# Designing a minibinder against a ParE-like toxin

How do you grip a surface where greasy side chains sit among charged ones? Hydrophobic groups gain from being covered, while charges pay a price for leaving water unless they find a partner. Our target, a bacterial ParE-like toxin domain-containing protein, poses this problem with a leucine-bearing loop surrounded by arginines, histidines and an aspartate.

The target sequence: MNHFTISEFWFHYQQLPKDIRNLADKNFELLRSNPCHPSVRLKKVGNFWSARIGLLYRALAKERAEGLVWFWIGSHHHYDEIIESKE

The starting design, an 83-residue minibinder: NPPGSPTERQVRALLREVRRASDDEAVRIILRFLRRTGANLYYTAERARSILRERGGEEAAELFLKMDAAAVRAEDILEALAQ

Binder helices 3 and 4 face the target's Gly54, Leu55 and Leu56 loop and its surroundings. In each round, a script picks mutations and applies them to the current lead, the best design so far. All structures and binding effects here come from computation, not from measurement.

## Round 1: Ala71Leu

Q: Is predicted binding up, down or flat after Ala71Leu?

A: Up. On binder helix 4, alanine only grazes the target's Leu55, whereas leucine reaches far enough to pack against it. Covering more hydrophobic surface probably explains the gain, and Leu71 joins the current lead.

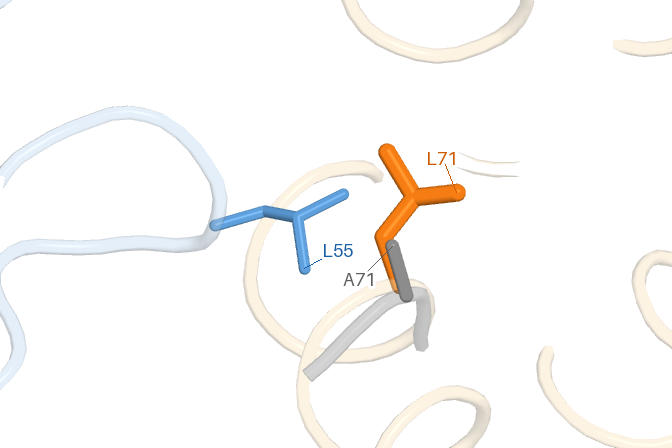
Ala71Leu beside target Leu55, with the old side chain in gray, the new one in orange and the target in blue. Here and below, any dashes link polar atoms that lie close in one sampled model; the text counts only contacts that most of the models share.

## Round 2: Glu75Asp

Q: Is the Glu75Asp variant predicted to bind more tightly than the current lead?

A: No, modelled binding is weaker. The shorter acid on helix 4 still touches target Leu55 but loses the salt bridge to target Arg52. Binder Tyr42 gains a hydrogen bond to target Arg58, apparently too little compensation in this design. Glu75 stays.

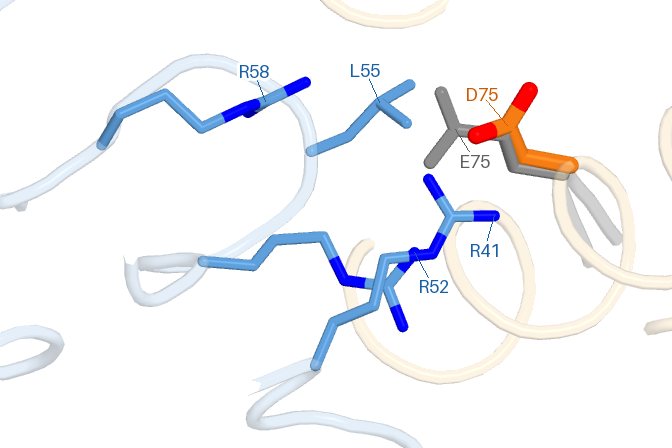
Glu75Asp with target Arg41, Arg52, Leu55 and Arg58.

## Round 3: Arg49Phe

Q: Does Arg49Phe make a better, worse or equivalent binder?

A: A better one, by prediction. On helix 3, arginine pairs with target Asp19 and touches target Ile20; phenylalanine instead lies against target Leu56. Binder Arg53 takes over the salt bridge and binder Phe64 picks up Ile20, so the ring seems to add hydrophobic contact at little cost. Phe49 is kept.

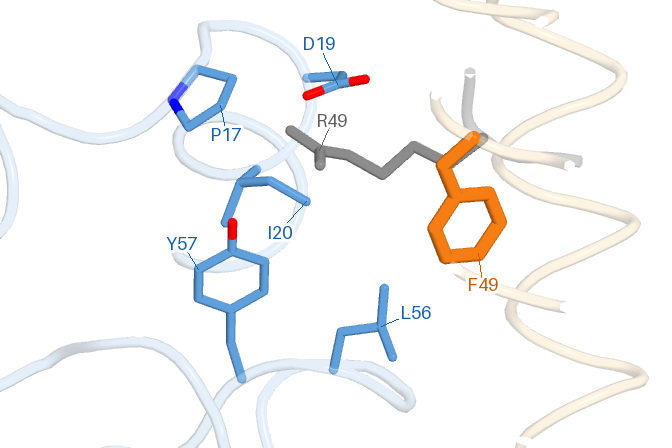
Arg49Phe with target Pro17, Asp19, Ile20, Leu56 and Tyr57.

## Round 4: Ala13Gly

Q: Ala13Gly: good idea or bad idea for binding?

A: Neither, really; predicted binding holds steady. This helix 1 position has no lasting contact with the target before or after, and the lead is unchanged.

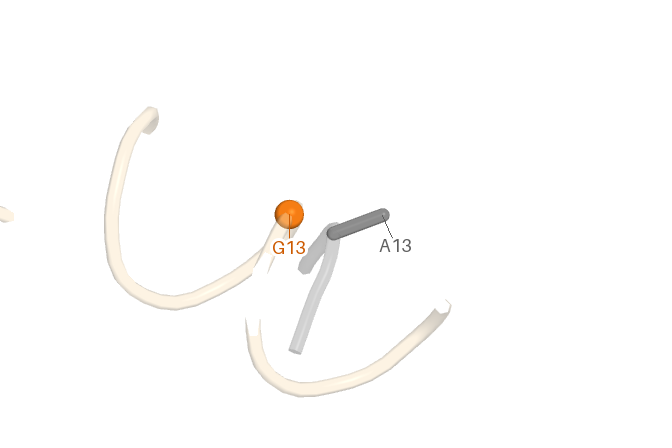
Ala13Gly, with no target residue close enough to draw.

## Round 5: Glu8Asp

Q: Up, down or flat after Glu8Asp?

A: Predicted binding is flat. Neither acid engages the target from helix 1, so side-chain length probably matters little here. Glu8 stays.

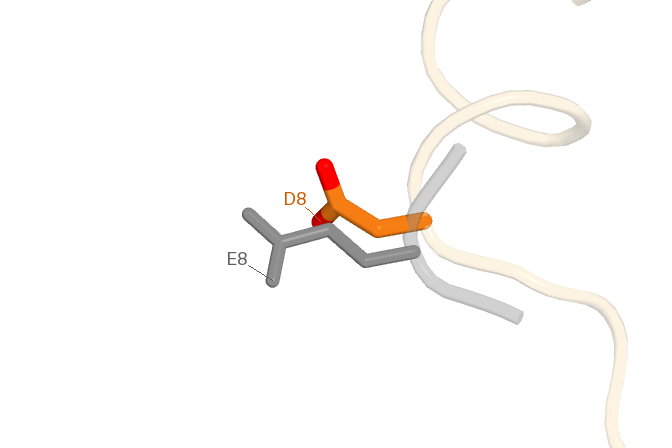
Glu8Asp, with no target residue in range.

## Round 6: Glu79Trp

Q: Does Glu79Trp tighten binding relative to the current lead?

A: No, computed binding weakens. Glu79 on helix 4 forms a salt bridge with target Arg41, while tryptophan finds no stable contact. Losing the charge pair is the likely cost, and the mutation is dropped.

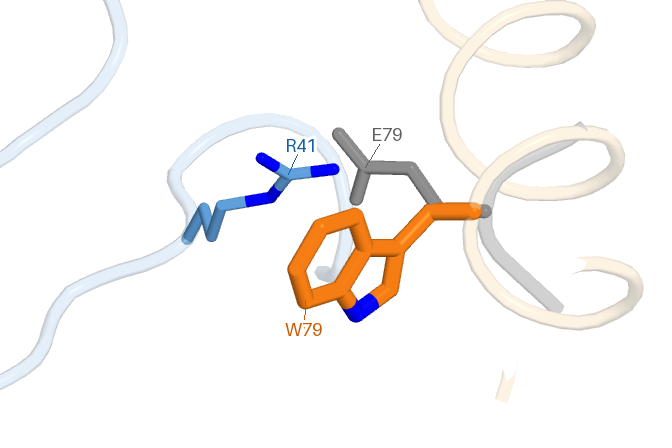
Glu79Trp beside target Arg41.

## Round 7: Ser50Ala

Q: How does Ser50Ala rate: better, worse or equivalent?

A: Equivalent in the prediction. Although position 50 lies on helix 3, neither serine nor alanine makes steady contact with the target. The lead retains serine.

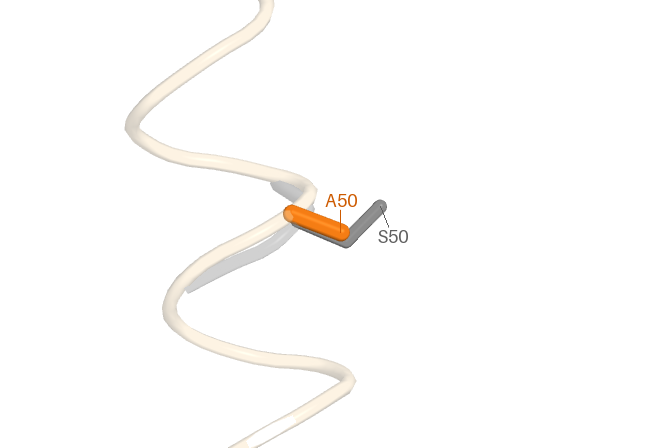
Ser50Ala, with no target residue near enough to show.

## Round 8: Leu41Ile

Q: Is Leu41Ile a good or bad idea?

A: Neither; expected binding is about the same. Both isomers rest against target Leu55 from helix 3, suggesting some tolerance for shape. Leu41 stays.

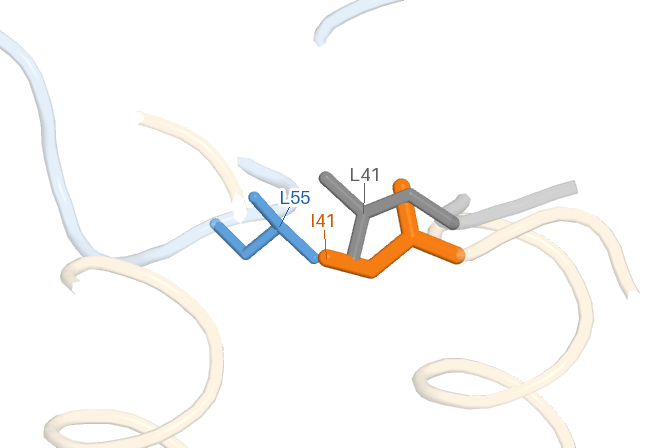
Leu41Ile beside target Leu55.

## Round 9: Leu65Glu, Leu71Tyr and Val72Ile

Q: Where does binding go with Leu65Glu, Leu71Tyr and Val72Ile together?

A: Far down, by prediction. All three sit on helix 4. Leu65 only brushes target Leu23 and Lys26, while Glu65 forms a salt bridge with that lysine. Tyr71 still meets target Leu55, and Ile72 adds target Arg52 to valine's loop contacts.

The contacts alone don't explain the drop. Crowding near the loop is possible, but no single mutation can be blamed, and all are discarded.

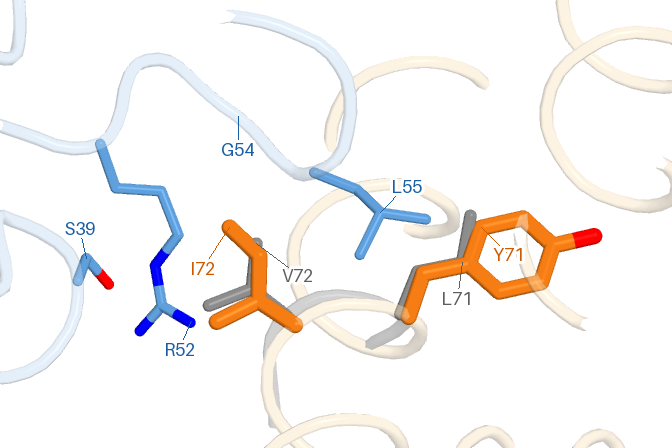
Val72Ile and Leu71Tyr with target Ser39, Arg52, Gly54 and Leu55.

## Round 10: Glu79Arg

Q: Does the Glu79Arg variant hold the target more tightly?

A: No, predicted binding is weaker. Reversing the charge removes the salt bridge to target Arg41, and binder Asp76 also loses its bridge to target Arg52. As with tryptophan, the inference is that this basic patch prefers an acid. Glu79 remains.

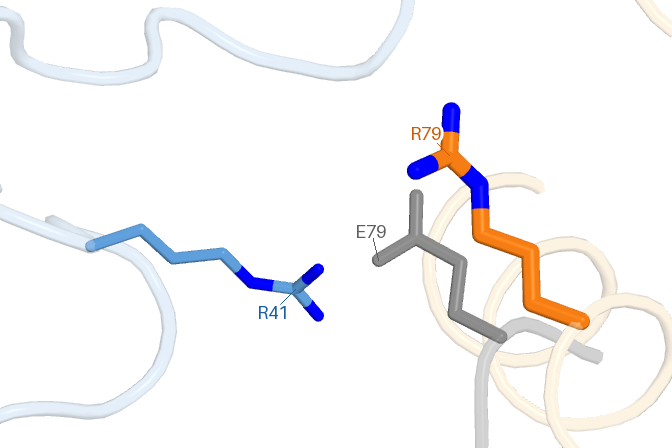
Glu79Arg beside target Arg41.

## Round 11: Asn40Asp, Leu41Ile and Glu75Asp

Q: Taken together, are Asn40Asp, Leu41Ile and Glu75Asp better, worse or equivalent?

A: Better, as computed, and all three enter the current lead. Position 40, in a binder loop, makes no steady target contact either way, and Ile41 stays against target Leu55. Asp75 also touches Leu55 but gives up glutamate's bridges to target Arg52 and Arg58, while binder Leu71 loosens its contact with Leu55.

These contacts don't account for the gain. Alone, Leu41Ile is neutral and Glu75Asp hurts an earlier lead. Asp40's added negative charge might suit the basic target patch, but it is not tested separately.

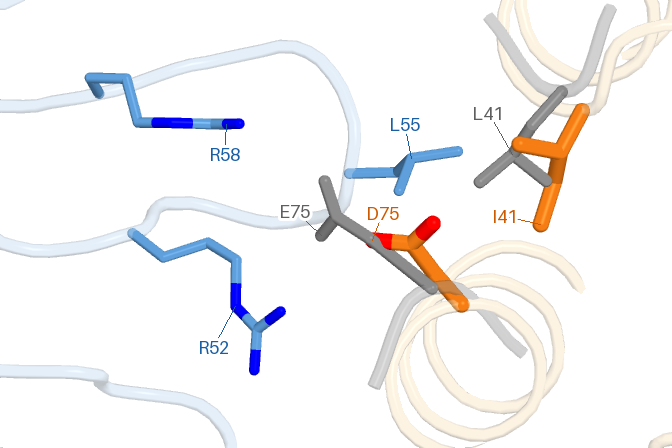
Glu75Asp and Leu41Ile with target Arg52, Leu55 and Arg58.

## Round 12: Ala45Gln, Asp68Thr and Leu71Phe

Q: Ala45Gln, Asp68Thr and Leu71Phe at once: good idea or bad?

A: Bad; predicted binding drops sharply. In the lead, Ala45 on helix 3 nestles against target Leu56. On helix 4, Asp68 touches target Gly54 and hydrogen bonds to the backbone of target Leu55, a residue Leu71 only grazes.

The variant cannot be placed reliably on the target, so its contacts are unknown. Added bulk or a lost backbone bond could be responsible. None of the mutations is kept.

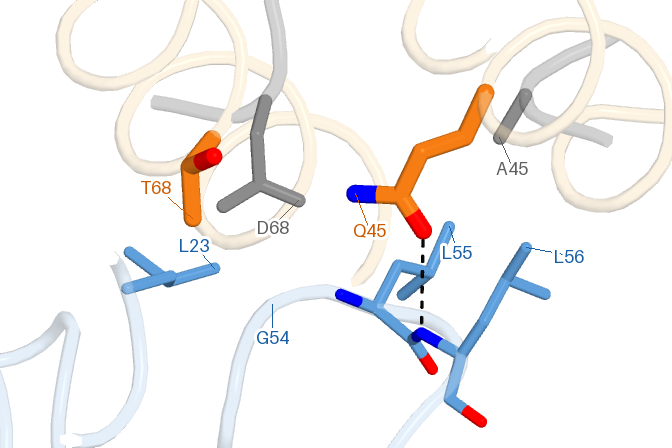
Asp68Thr and Ala45Gln with target Leu23, Gly54, Leu55 and Leu56.

## Round 13: Tyr42Leu

Q: Is binding up, down or flat with Tyr42Leu?

A: Down steeply in the prediction. From helix 3, tyrosine spans target Leu55, Leu56 and His76, while leucine reaches only Leu55. The broad ring seems to cover a surface that a smaller hydrophobic group cannot. Tyr42 stays.

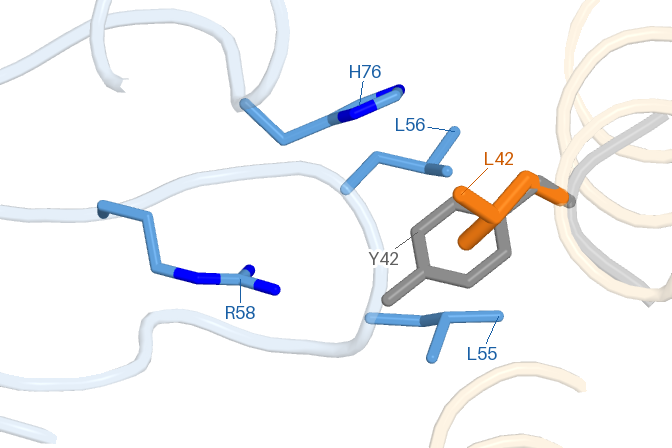
Tyr42Leu with target Leu55, Leu56, Arg58 and His76.

## Round 14: Val72Glu

Q: Does Val72Glu give tighter binding than the current lead?

A: No, modelled binding is much weaker. Glutamate retains valine's contacts with target Gly54 and Leu55, and adds a salt bridge to target Arg52 plus hydrogen bonds to target Ser39 and the Gly54 backbone. Meanwhile, binder Leu65 loses touch with target Lys26. Burying a charge beside the loop may cost more than the new bonds repay. Val72 stays.

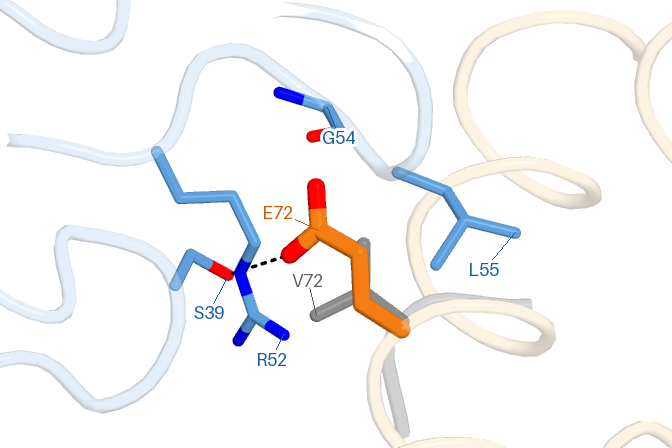
Val72Glu with target Ser39, Arg52, Gly54 and Leu55.

## Round 15: Phe64Leu

Q: Is the Phe64Leu binder better, worse or equivalent?

A: Far worse, by prediction. From helix 4, phenylalanine covers Asp19, Ile20 and Leu23 on a target helix. Leucine keeps only Asp19, and binder Leu65 slips off target Lys26. Abandoning the hydrophobic partners probably drives the loss, and Phe64 is retained.

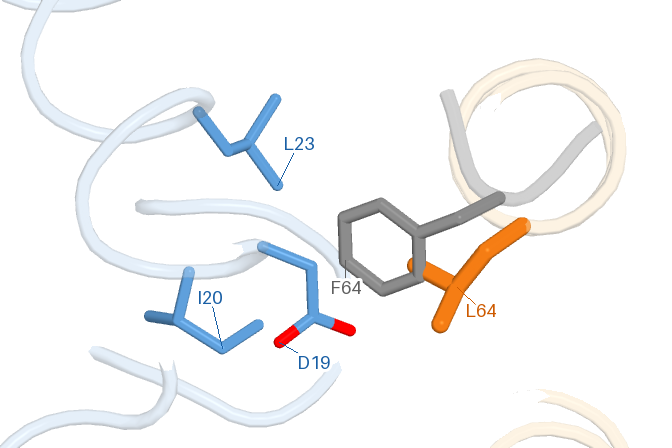
Phe64Leu with target Asp19, Ile20 and Leu23.

## Round 16: Leu65Glu

Q: What about Leu65Glu alone, good idea or bad?

A: Bad; computed binding drops. Leucine lies against target Lys26, and glutamate replaces that packing with a salt bridge. Lysine has a long hydrocarbon stem, and covering it may be worth more than pairing with its charged tip. The lead keeps Leu65.

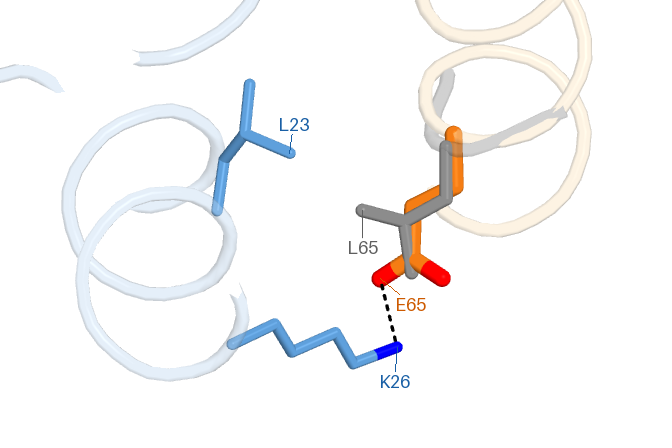
Leu65Glu with target Leu23 and Lys26.

## Round 17: Ala45Leu

Q: Does Ala45Leu send binding up, send it down or leave it flat?

A: Predicted binding falls a long way. Alanine fits against target Leu56, but with leucine no trustworthy bound arrangement emerges. This echoes the variant containing Gln45 and suggests there is room only for a small side chain. Ala45 stays.

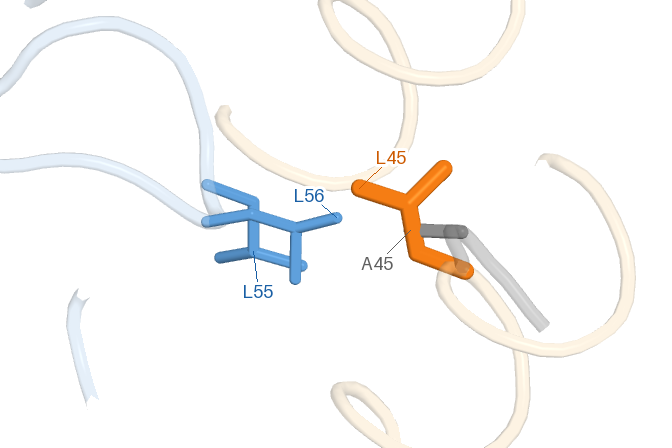
Ala45Leu with target Leu55 and Leu56.

## Round 18: Arg47Lys

Q: Does the Arg47Lys variant bind more tightly?

A: No, expected binding is essentially unchanged. The swap preserves the charge at a helix 3 position where neither residue holds on to the target. It is not carried forward.

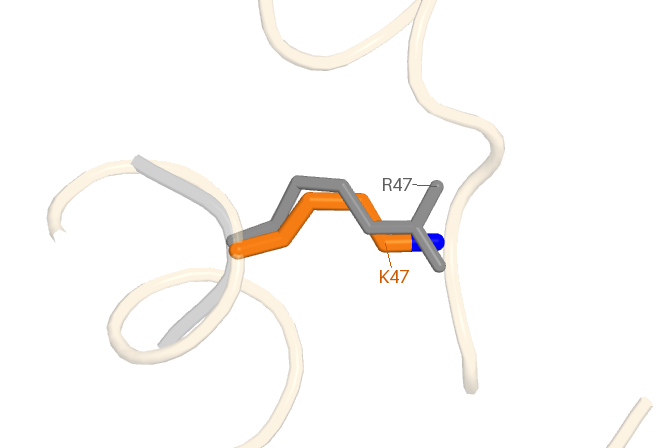
Arg47Lys, with no target residue close enough to appear.

## Round 19: Leu65Tyr, Asp76Tyr and Glu79Asp

Q: Do Leu65Tyr, Asp76Tyr and Glu79Asp make a better, worse or equivalent binder?

A: A worse one, as modelled. On helix 4, Tyr65 leaves target Lys26 for target Leu23 and hydrogen bonds to the target's Asn22 and Asp19 backbone. Tyr76 forfeits aspartate's bridges to target Arg41 and Arg52, only skimming Arg41. Asp79 keeps its Arg41 bridge, and binder Asp75 gains one to Arg52.

Losing the acid at 76 is a plausible cause, though the mutations aren't separated. The lead is unchanged.

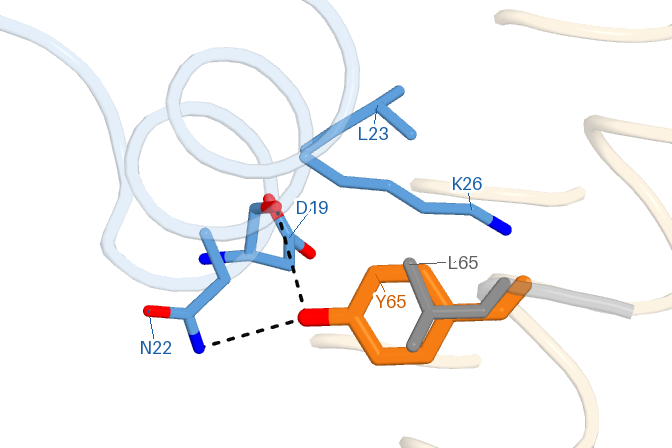
Leu65Tyr with target Asp19, Asn22, Leu23 and Lys26.

## The final design

The best design overall is the lead from round 11, carrying Asn40Asp, Leu41Ile, Arg49Phe, Ala71Leu and Glu75Asp. It is predicted to bind far better than the start, and its interface is modelled with confidence.

Its sequence: NPPGSPTERQVRALLREVRRASDDEAVRIILRFLRRTGADIYYTAERAFSILRERGGEEAAELFLKMDAALVRADDILEALAQ

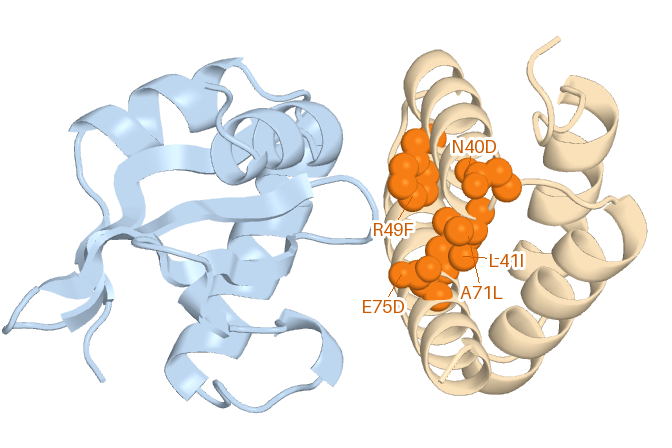
The final complex, with the target in pale blue, the binder in pale orange and side chains that differ from the start as orange spheres.

## What this target wants from a binder

The predictions favor a closely fitted, mostly hydrophobic cover for the target's Gly54, Leu55 and Leu56 loop. On the binder, that means aromatic rings at 42 and 49, a small alanine at 45, valine at 72, and leucine or isoleucine at 41. Leucine improves on alanine at 71, although its contact later fades. Binder Asp68 supplies a hydrogen bond to the loop's backbone, but its contribution is never isolated.

Beside the loop, the predictions favor binder Phe64 against target Ile20 and Leu23, Leu65 against target Lys26, and an acid at 79 facing target Arg41. The final design also pairs binder Asp76 with target Arg41 and Arg52, and binder Arg53 with target Asp19. The preferred acid at binder position 75 appears to depend on the surrounding sequence, while the swaps tried at 8, 13, 47 and 50 make little difference.

The predictions argue against enlarging binder Ala45, trading the rings at 42 or 64 for leucine, removing the acid at 79, or putting glutamate at 65 or 72. At those last two positions, a new salt bridge comes with weaker computed binding, so a nearby target charge is not reason enough to replace a hydrophobic side chain that already fits.